The target was a protein from Actinomycetes containing a ketopantoate reductase C-terminal domain.

Target sequence: MWHKWVFISAATVITCLAQATVGEVAGVPGGREFAAAVLKEPAAVSGAAGHPLSEAAHAGLLATLSQQGSPFAPSMYRDVAQGRPTEVDHVLASLAAQGRRYGLTTELLDAAVVRLRLHDRHVLAARDQH

The starting design was a helical minibinder of 92 residues: HDDDDDDDDEEEEEEYQALLELADEVMDLFLDFLFNGGAREAARRLFRARDRFIRRLRRFRRRFPRFSRPALEQLRRELDFFRNFIRARFNQ

Here is the predicted structure of the unmutated complex.
């Protein structure tokens, strides 16, 4: 569902770019502003696709994603931490592609896609050296 | 590995997947709470689903005591966070 895709995509970008849990990011200066900026991108794509977030829903997601002490770290963050390949193309790259078709800002989504594709390349290269 | 070990691994994986499905249900209920105006009925459904996850997790740990994937404890903490987030909203 679009709401879950928005939440998971935002959490993934936050945690994978920062290499930290949601709560760890929220605890550093600028981290809450970073989370807010990240959430705007998938939320805008969802809105353009016909699934806008209400003000209350957006605020609730942001509060969740900027809660100090939150242990939240989505599965793709855990894949990176464990040296496993990710599903970045299916999850984040497809969302960013939709955003670009709508003429929306996708800078943070694109940064996370590059970071995760590079991770996947390194994982595959390490396997091939044996 | 003998046939008994293979059967235990298959049952372990099936029960692990059932725990993941319950955790996903709790997340869906959390999102329903956020998107449907914070209704108490959505909150009660989430609390009940989280309780079902906790009970099944306890049974799983008794049955498979050597299972040690960090993902289970992470999921438990995330579901606790969702419950606590909702509870804080009702206290305001």
């Amino acid at each position: 569902m679009w709401h879950k895709w928005v939440f998971i995509s935002a959490a993934t970008v936050i945690t994978c770019l920062a290499q930290a849990t949601v709560g760890e990011v929220a605890g550093v200066p600028g981290g809450r502003e970073f989370a807010a900026a990240v959430l705007k991108e998938p939320a805008a794509v969802s809105g353009a696709a016909g699934h806008p977030l209400s003000e209350a829903a957006h605020a609730g997601l942001l509060a969740t994603l900027s809660q100090q002490g939150s242990p939240f770290a989505p599965s793709m963050y855990r894949d990176v931490a464990q040296g496993r390949p990710t599903e970045v193309d299916h999850v984040l790259a497809s969302l960013a592609a939709q955003g670009r078709r709508y003429g929306l800002t996708t800078e943070l989504l694109d940064a996370a896609v590059v970071r995760l594709r590079l991770h996947d390349r390194h994982v595959l290269a390490a396997r091939d050296q044996h | 590995h003998d046939d008994d070990d293979d059967d235990d691994d298959e049952e372990e994986e099936e029960e692990y997947q059932a725990l993941l499905e319950l955790a996903d249900e709790v997340m869906d209920l959390f999102l329903d709470f956020l998107f449907n105006g914070g209704a108490r009925e959505a909150a009660r459904r989430l609390f009940r689903a989280r309780d079902r996850f906790i009970r099944r997790l306890r049974r799983f740990r008794r049955r498979f005591p050597r299972f040690s994937r960090p993902a289970l404890e992470q999921l438990r903490r995330e579901l606790d966070f969702f419950r606590n987030f909702i509870r804080a909203r009702f206290n305001q």

The site on the target combined helical residues, including H3, K4, F7, I8, the stretch from A57 to T64, and R78, with a loop carrying Q67, S70, P71, F72 and A73. From the binder's first helix, M27, F30, L31, L34 and F35 supplied nonpolar contacts, while D24 and D28 formed salt bridges with target K4. From its third helix, Q74, R77, E78 and F81 met the loop.

Each mutant was built from the best design so far, the incumbent, and compared with it. All structures and effects described here were computed from models of the interface, and none was measured.

Following A71S and F81E, the complex was predicted to be much less stable. Binder A71 had only grazed target R78, but F81 had rested against target T64, Q67, S70 and P71. The mutant could not be docked reliably. Trading a well-seated ring for a charge was the likelier cause, although the two mutations were not separated.

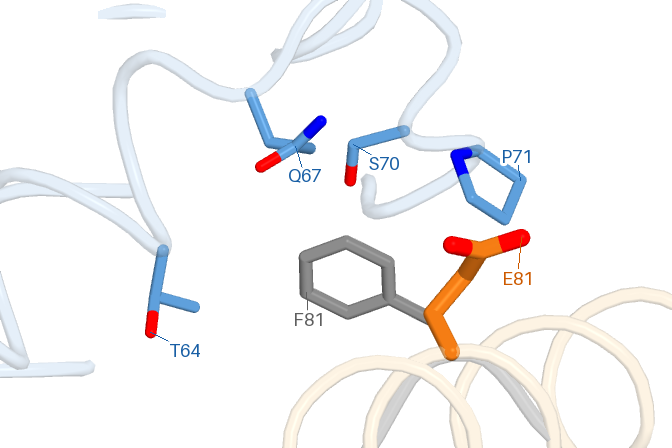
F81E overlaid on the earlier pose near target T64, Q67, S70 and P71, with the old side chain gray, the new one orange and target residues blue. The close-ups each come from a single predicted structure, whose polar contacts are dashed; the text goes by what most predictions agree on, which may be fewer bonds.

The D28K and L31M changes hurt predicted binding severely. Binder D28 had paired with target K4, and L31 had lain against K4 and F7. No dependable binding mode emerged. A lysine at 28 would be expected to repel K4, though the more flexible methionine may also have contributed.

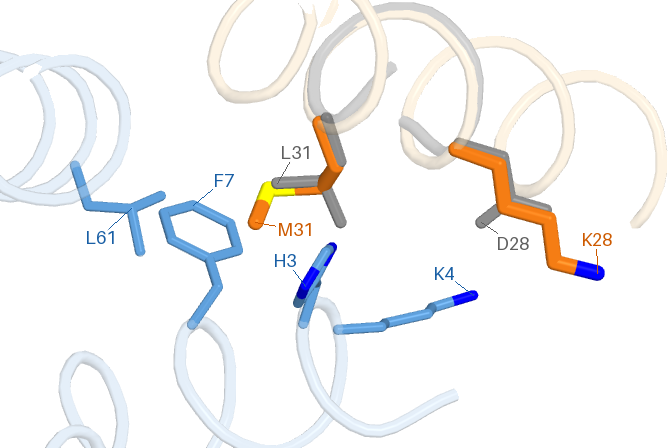
D28K and L31M overlaid on the earlier pose, with target H3, K4, F7 and L61.

The Q74N mutant was predicted to bind less avidly than the incumbent. Binder Q74 had hydrogen-bonded to the backbone of target P71. Asparagine has the same amide on a shorter stem and perhaps reached less well in this setting, but the mutant's placement was too uncertain to tell.

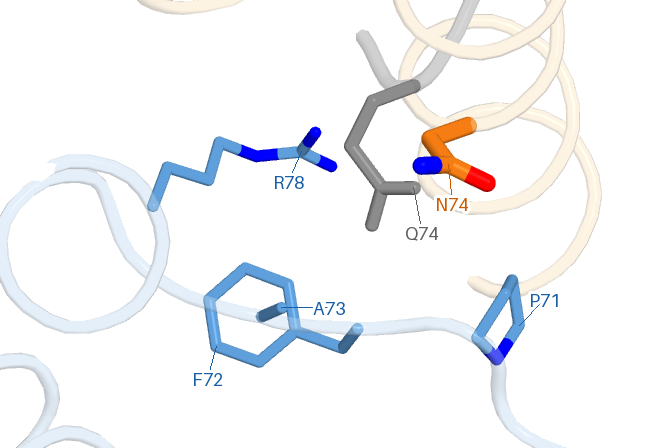
Q74N beside target P71, F72, A73 and R78.

All told, the mutant combining L34M, F35R and F81R bound far more weakly in the model. Binder L34 had touched target G60 and L61, F35 had covered H3, L53, A57 and L61, and F81 had sat against the loop. Both arginines put charge where rings had been, plausibly explaining why no convincing complex formed, but the blame could not be divided.

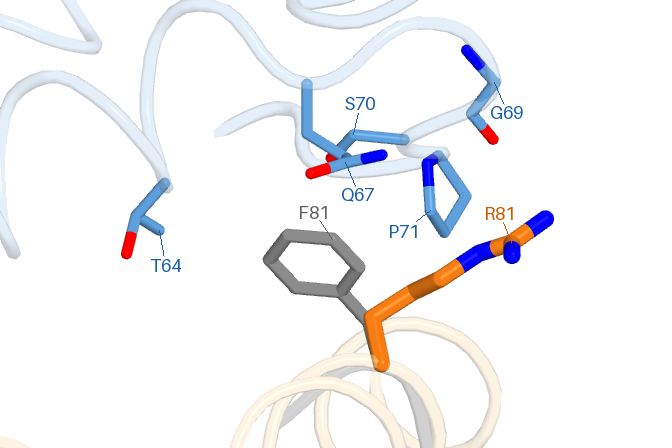
F81R overlaid on the earlier pose, with target T64, Q67, S70 and P71.

The L31W and E78D mutant was expected to bind much less tightly, and its position on the target was unresolved. Tryptophan may have crowded the space binder L31 occupied beside target K4 and F7. Alternatively, the shorter aspartate may have disturbed the contacts of binder E78, which had touched target F72, hydrogen-bonded to the A73 backbone and formed a salt bridge with target R78.

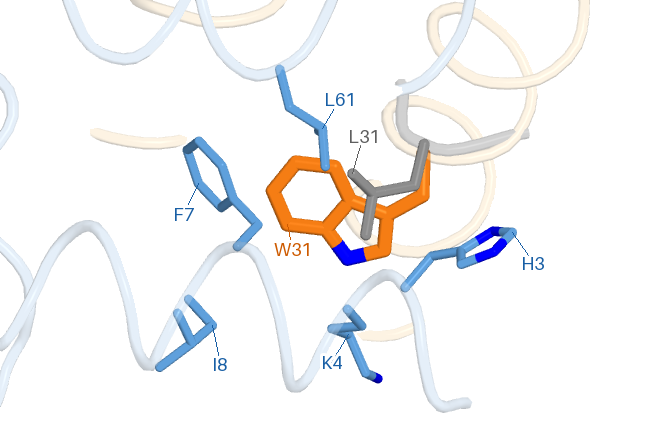
L31W among target H3, K4, F7, I8 and L61.

With A71V, Q74H and F85Y, the modelled complex was less stable. These mutations altered the binder's faint contact with target R78, its hydrogen bond to the P71 backbone and its contact with A63, respectively. Without a trustworthy structure of the mutant, none could be singled out.

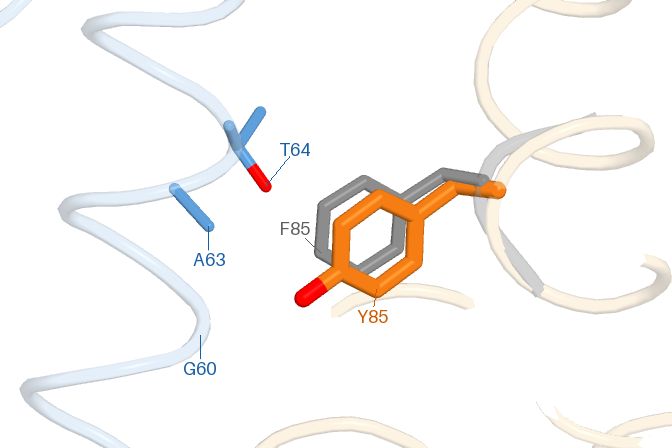
F85Y overlaid on the earlier pose, with target G60, A63 and T64.

The Q74F change hurt predicted binding badly and left no reliable model of the complex. A phenylalanine side chain cannot donate the hydrogen bond that binder Q74 had made to the target P71 backbone. Together with the asparagine result, this suggested that both polarity and fit mattered here.

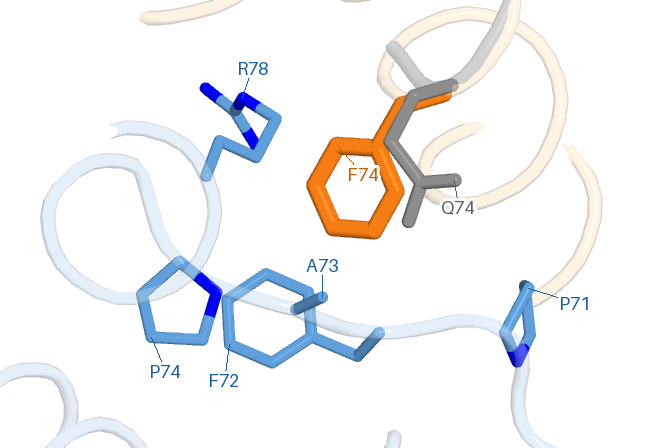
Q74F overlaid on the earlier pose, with target P71, F72, A73 and R78.

The L20E mutant was predicted to bind more avidly, and it became the incumbent. Binder L20 had made no lasting contact, whereas the glutamate formed salt bridges with target R78 and R84. Binder L75 also met target R78. Pairing an acid with these arginines apparently outweighed the approach of binder R69 to the like-charged R84 and the loss of contacts with target L53, G60 and A63.

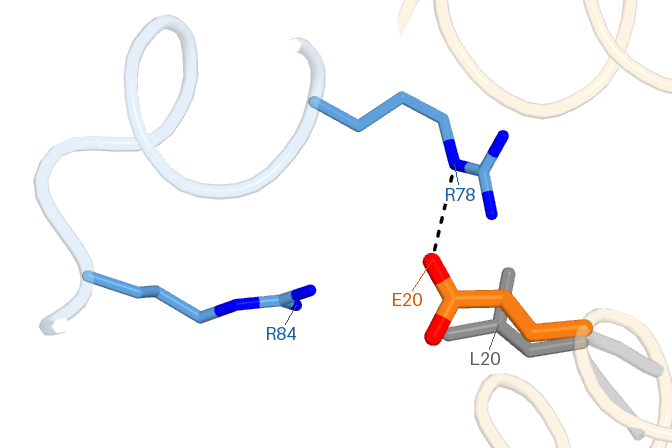
L20E with target R78 and R84, the old binder overlaid on the new pose.

On balance, the Y16F and E78Q mutant bound about as well in the model, and it was not adopted. Binder position 16 lost its hydrogen bond to target Q82 along with its hydroxyl. Binder Q78 gave up the salt bridge to target R78 and the contact with P71, but still touched F72 and bonded to the A73 backbone. The lost interactions therefore seemed dispensable.

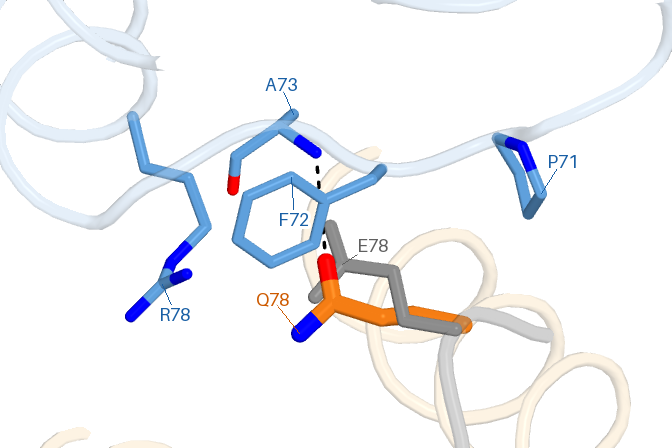
E78Q beside target P71, F72, A73 and R78.

Taken alone, S68W was expected to tighten binding, and it was carried forward. Neither serine nor tryptophan at this binder loop position touched the target consistently, and binder E78 lost its salt bridge to target R78. The contacts did not explain the gain.

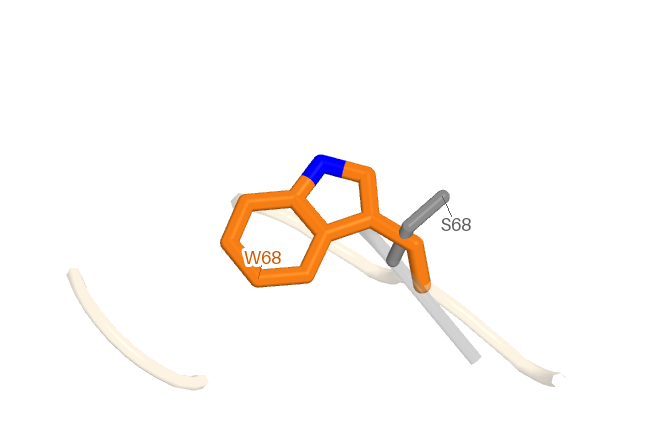
S68W, with no target residue close enough to be drawn.

Following F35E, the predicted complex was far less stable, with no well-defined arrangement of the partners. Binder F35 had covered target H3, A57 and L61. Glutamate is costly to remove from water and offers little nonpolar surface, so this patch appeared to need a hydrophobic partner, consistent with the earlier mutant containing F35R.

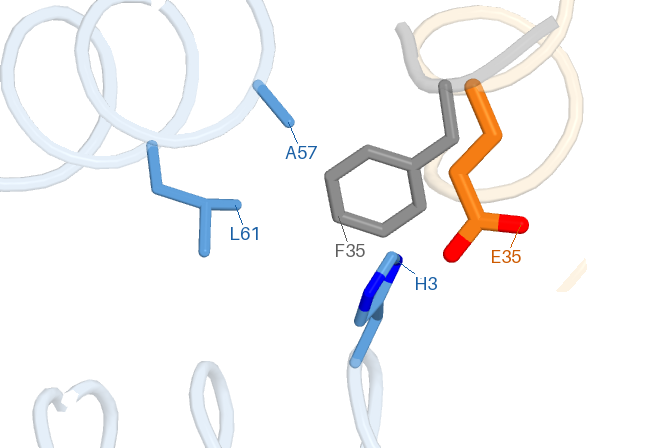
F35E overlaid on the earlier pose, with target H3, A57 and L61.

The E21G and E78S changes helped predicted binding, and both were kept. Binder position 21 had no persistent target contact before or after. Binder S78 no longer reached target P71 but retained the F72 contact and the bond to the A73 backbone. Elsewhere, binder Y16 met target R84, A71 met Q82 and Q74 hydrogen-bonded to R78, while M27 left F72. The interface may have settled differently around the smaller residues, but neither mutation could be credited alone.

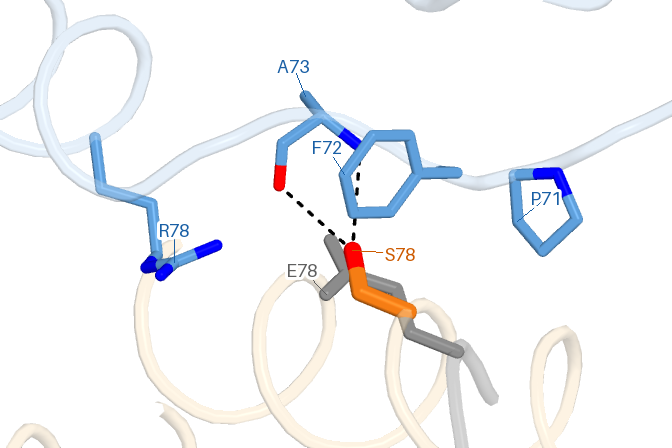
E78S beside target P71, F72, A73 and R78.

The D24Y mutant was predicted to bind much less avidly, and it found no convincing position on the target. Binder D24 had formed a salt bridge with target K4. Tyrosine removed the charge and added bulk, and either could have been responsible.

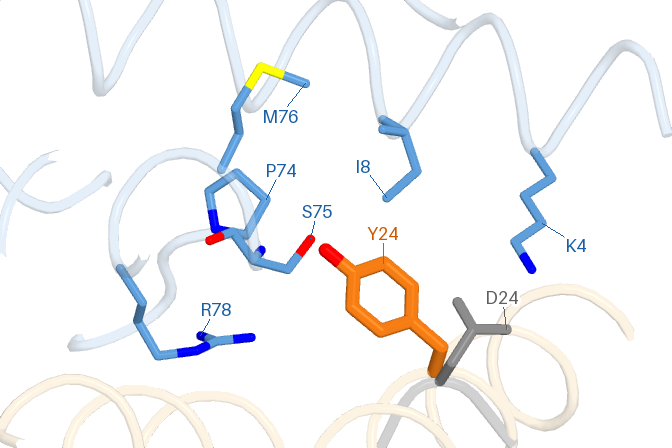
D24Y overlaid on the earlier pose, with target K4, I8, S75, M76 and R78.

Overall, the L31Y and F81N mutant bound far more weakly in the model and could not be placed with any certainty. It put a larger side chain where binder L31 had fitted against target K4 and F7, and a small polar one where F81 had spanned target T64, Q67 and S70 to F72. Either mismatch might have been enough.

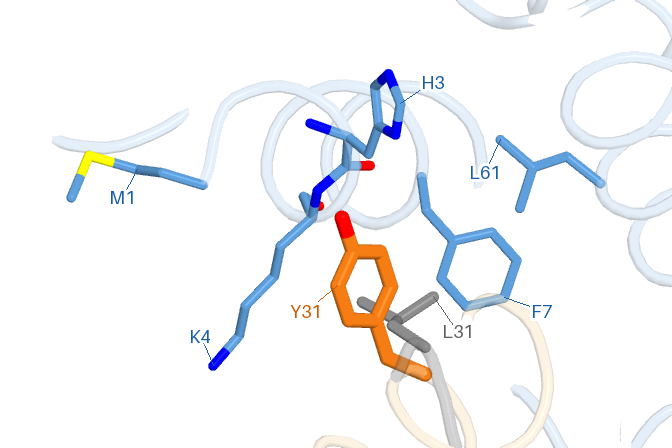
L31Y near target H3, K4, F7 and L61.

By itself, F85L was expected to tighten binding, and this mutant became the incumbent. Binder F85 had by then only brushed target T64 and Q67, and leucine brushed just Q67. The ring seemed unnecessary at this edge, although such faint contacts did not account for the improvement.

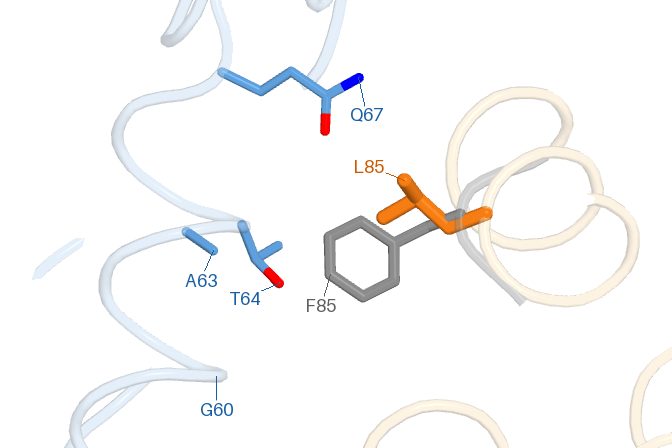
F85L near target G60, A63, T64 and Q67.

Following L31V and A71I, the modelled complex was much less stable. Binder V31 touched target H3 and F7 but not K4, and I71 kept target R78 but lost Q82. Binder D24 also lost its salt bridge to K4, and M27 moved from target F7 and I8 to F72. The shorter valine may have unseated the first helix, though A71I could not be excluded.

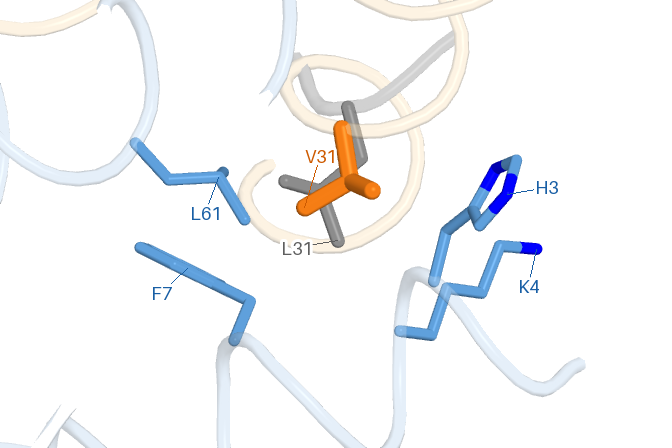
L31V among target H3, K4, F7 and L61.

Together, M27I, Q74N and F81Y helped predicted binding, and all were carried forward. Binder I27 preserved the contacts with target F7 and I8. Binder N74 lost a contact with target Y77 but kept the hydrogen bonds to the P71 backbone and R78. Binder Y81 still lay along the loop and added hydrogen bonds to target Q67 and the T64 backbone, while E20 gained a contact with target S75.

The tyrosine hydroxyl offered an attractive explanation, but it was not tested alone. Q74N had been unfavorable in the starting design, so its effect appeared to depend on the surrounding residues.

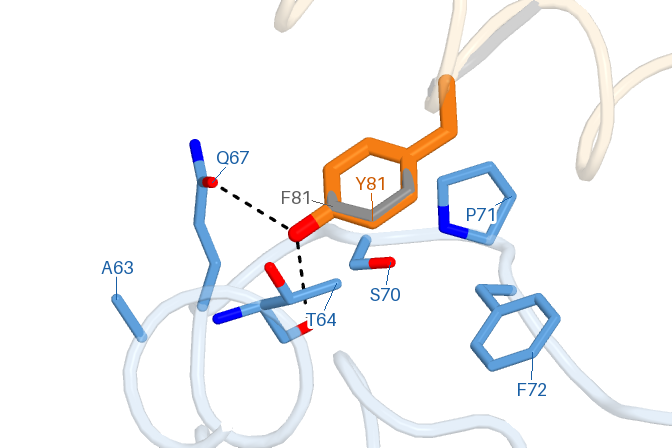
F81Y beside target T64, Q67, S70, P71 and F72.

The A42I mutant was predicted to bind far less avidly. Position 42, in the binder's second helix, made no regular target contact with either side chain. Yet binder I27 shifted from target I8 to F72, and Y81 lost both F72 and its bond to the T64 backbone. The larger residue may have disturbed the binder's own packing and displaced its contact helices.

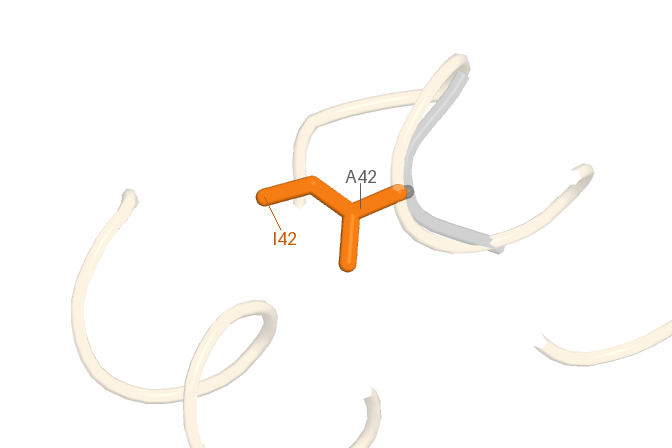
A42I, with no target residue near enough to be drawn.

All told, the mutant carrying D28K, L31N and L85Y bound much more weakly in the model, and no credible complex was obtained. It again set a binder lysine where D28 had paired with target K4, and it made position 31 polar beside target F7. These seemed likelier causes than the mutation of binder L85, which had only skimmed target T64 and Q67, but none was isolated.

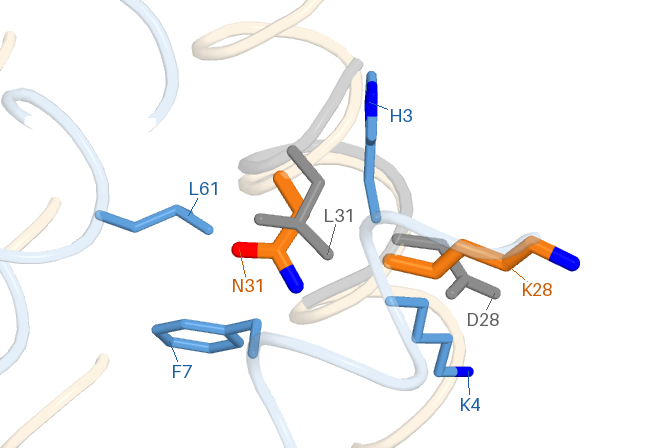
D28K and L31N overlaid on the earlier pose, with target H3, K4, F7 and L61.

The best design thus carried L20E, E21G, M27I, S68W, Q74N, E78S, F81Y and F85L. It was predicted to bind far better than the starting design, with a confidently modelled interface.

Final sequence: HDDDDDDDDEEEEEEYQALEGLADEVIDLFLDFLFNGGAREAARRLFRARDRFIRRLRRFRRRFPRFWRPALENLRRSLDYFRNLIRARFNQ

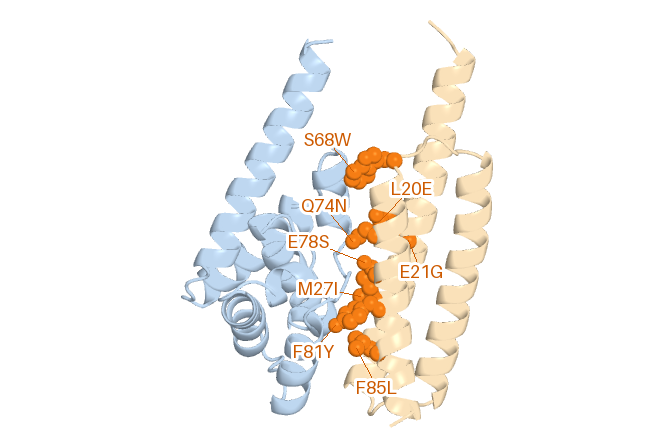
The final complex, with the target pale blue, the binder pale orange and side chains that differ from the start as orange spheres.

The predictions favored a first helix with a nonpolar face flanked by acids. Binder I27, L31 and F35 covered target F7, I8, H3, A57 and L61, supported by F30 and L34. Every mutant that replaced L31 fared much worse, although each carried other mutations. Binder D24 and D28 paired with target K4, E20 with R78 and, in the final model, E13 with R84.

Against the target's loop, the predictions favored an aromatic residue at binder position 81, with tyrosine adding hydrogen bonds, and an amide at 74 that could reach the P71 backbone. Serine sufficed at binder position 78 to bond to the A73 backbone. Leucine was preferred to phenylalanine at 85, and tryptophan to serine at 68, where it lay against target A81 and Q82 in the final model.

They argued against charge at binder positions 35 and 81, loss of the acids facing target K4, phenylalanine at 74, and added bulk at 42, even though that position lay away from the interface.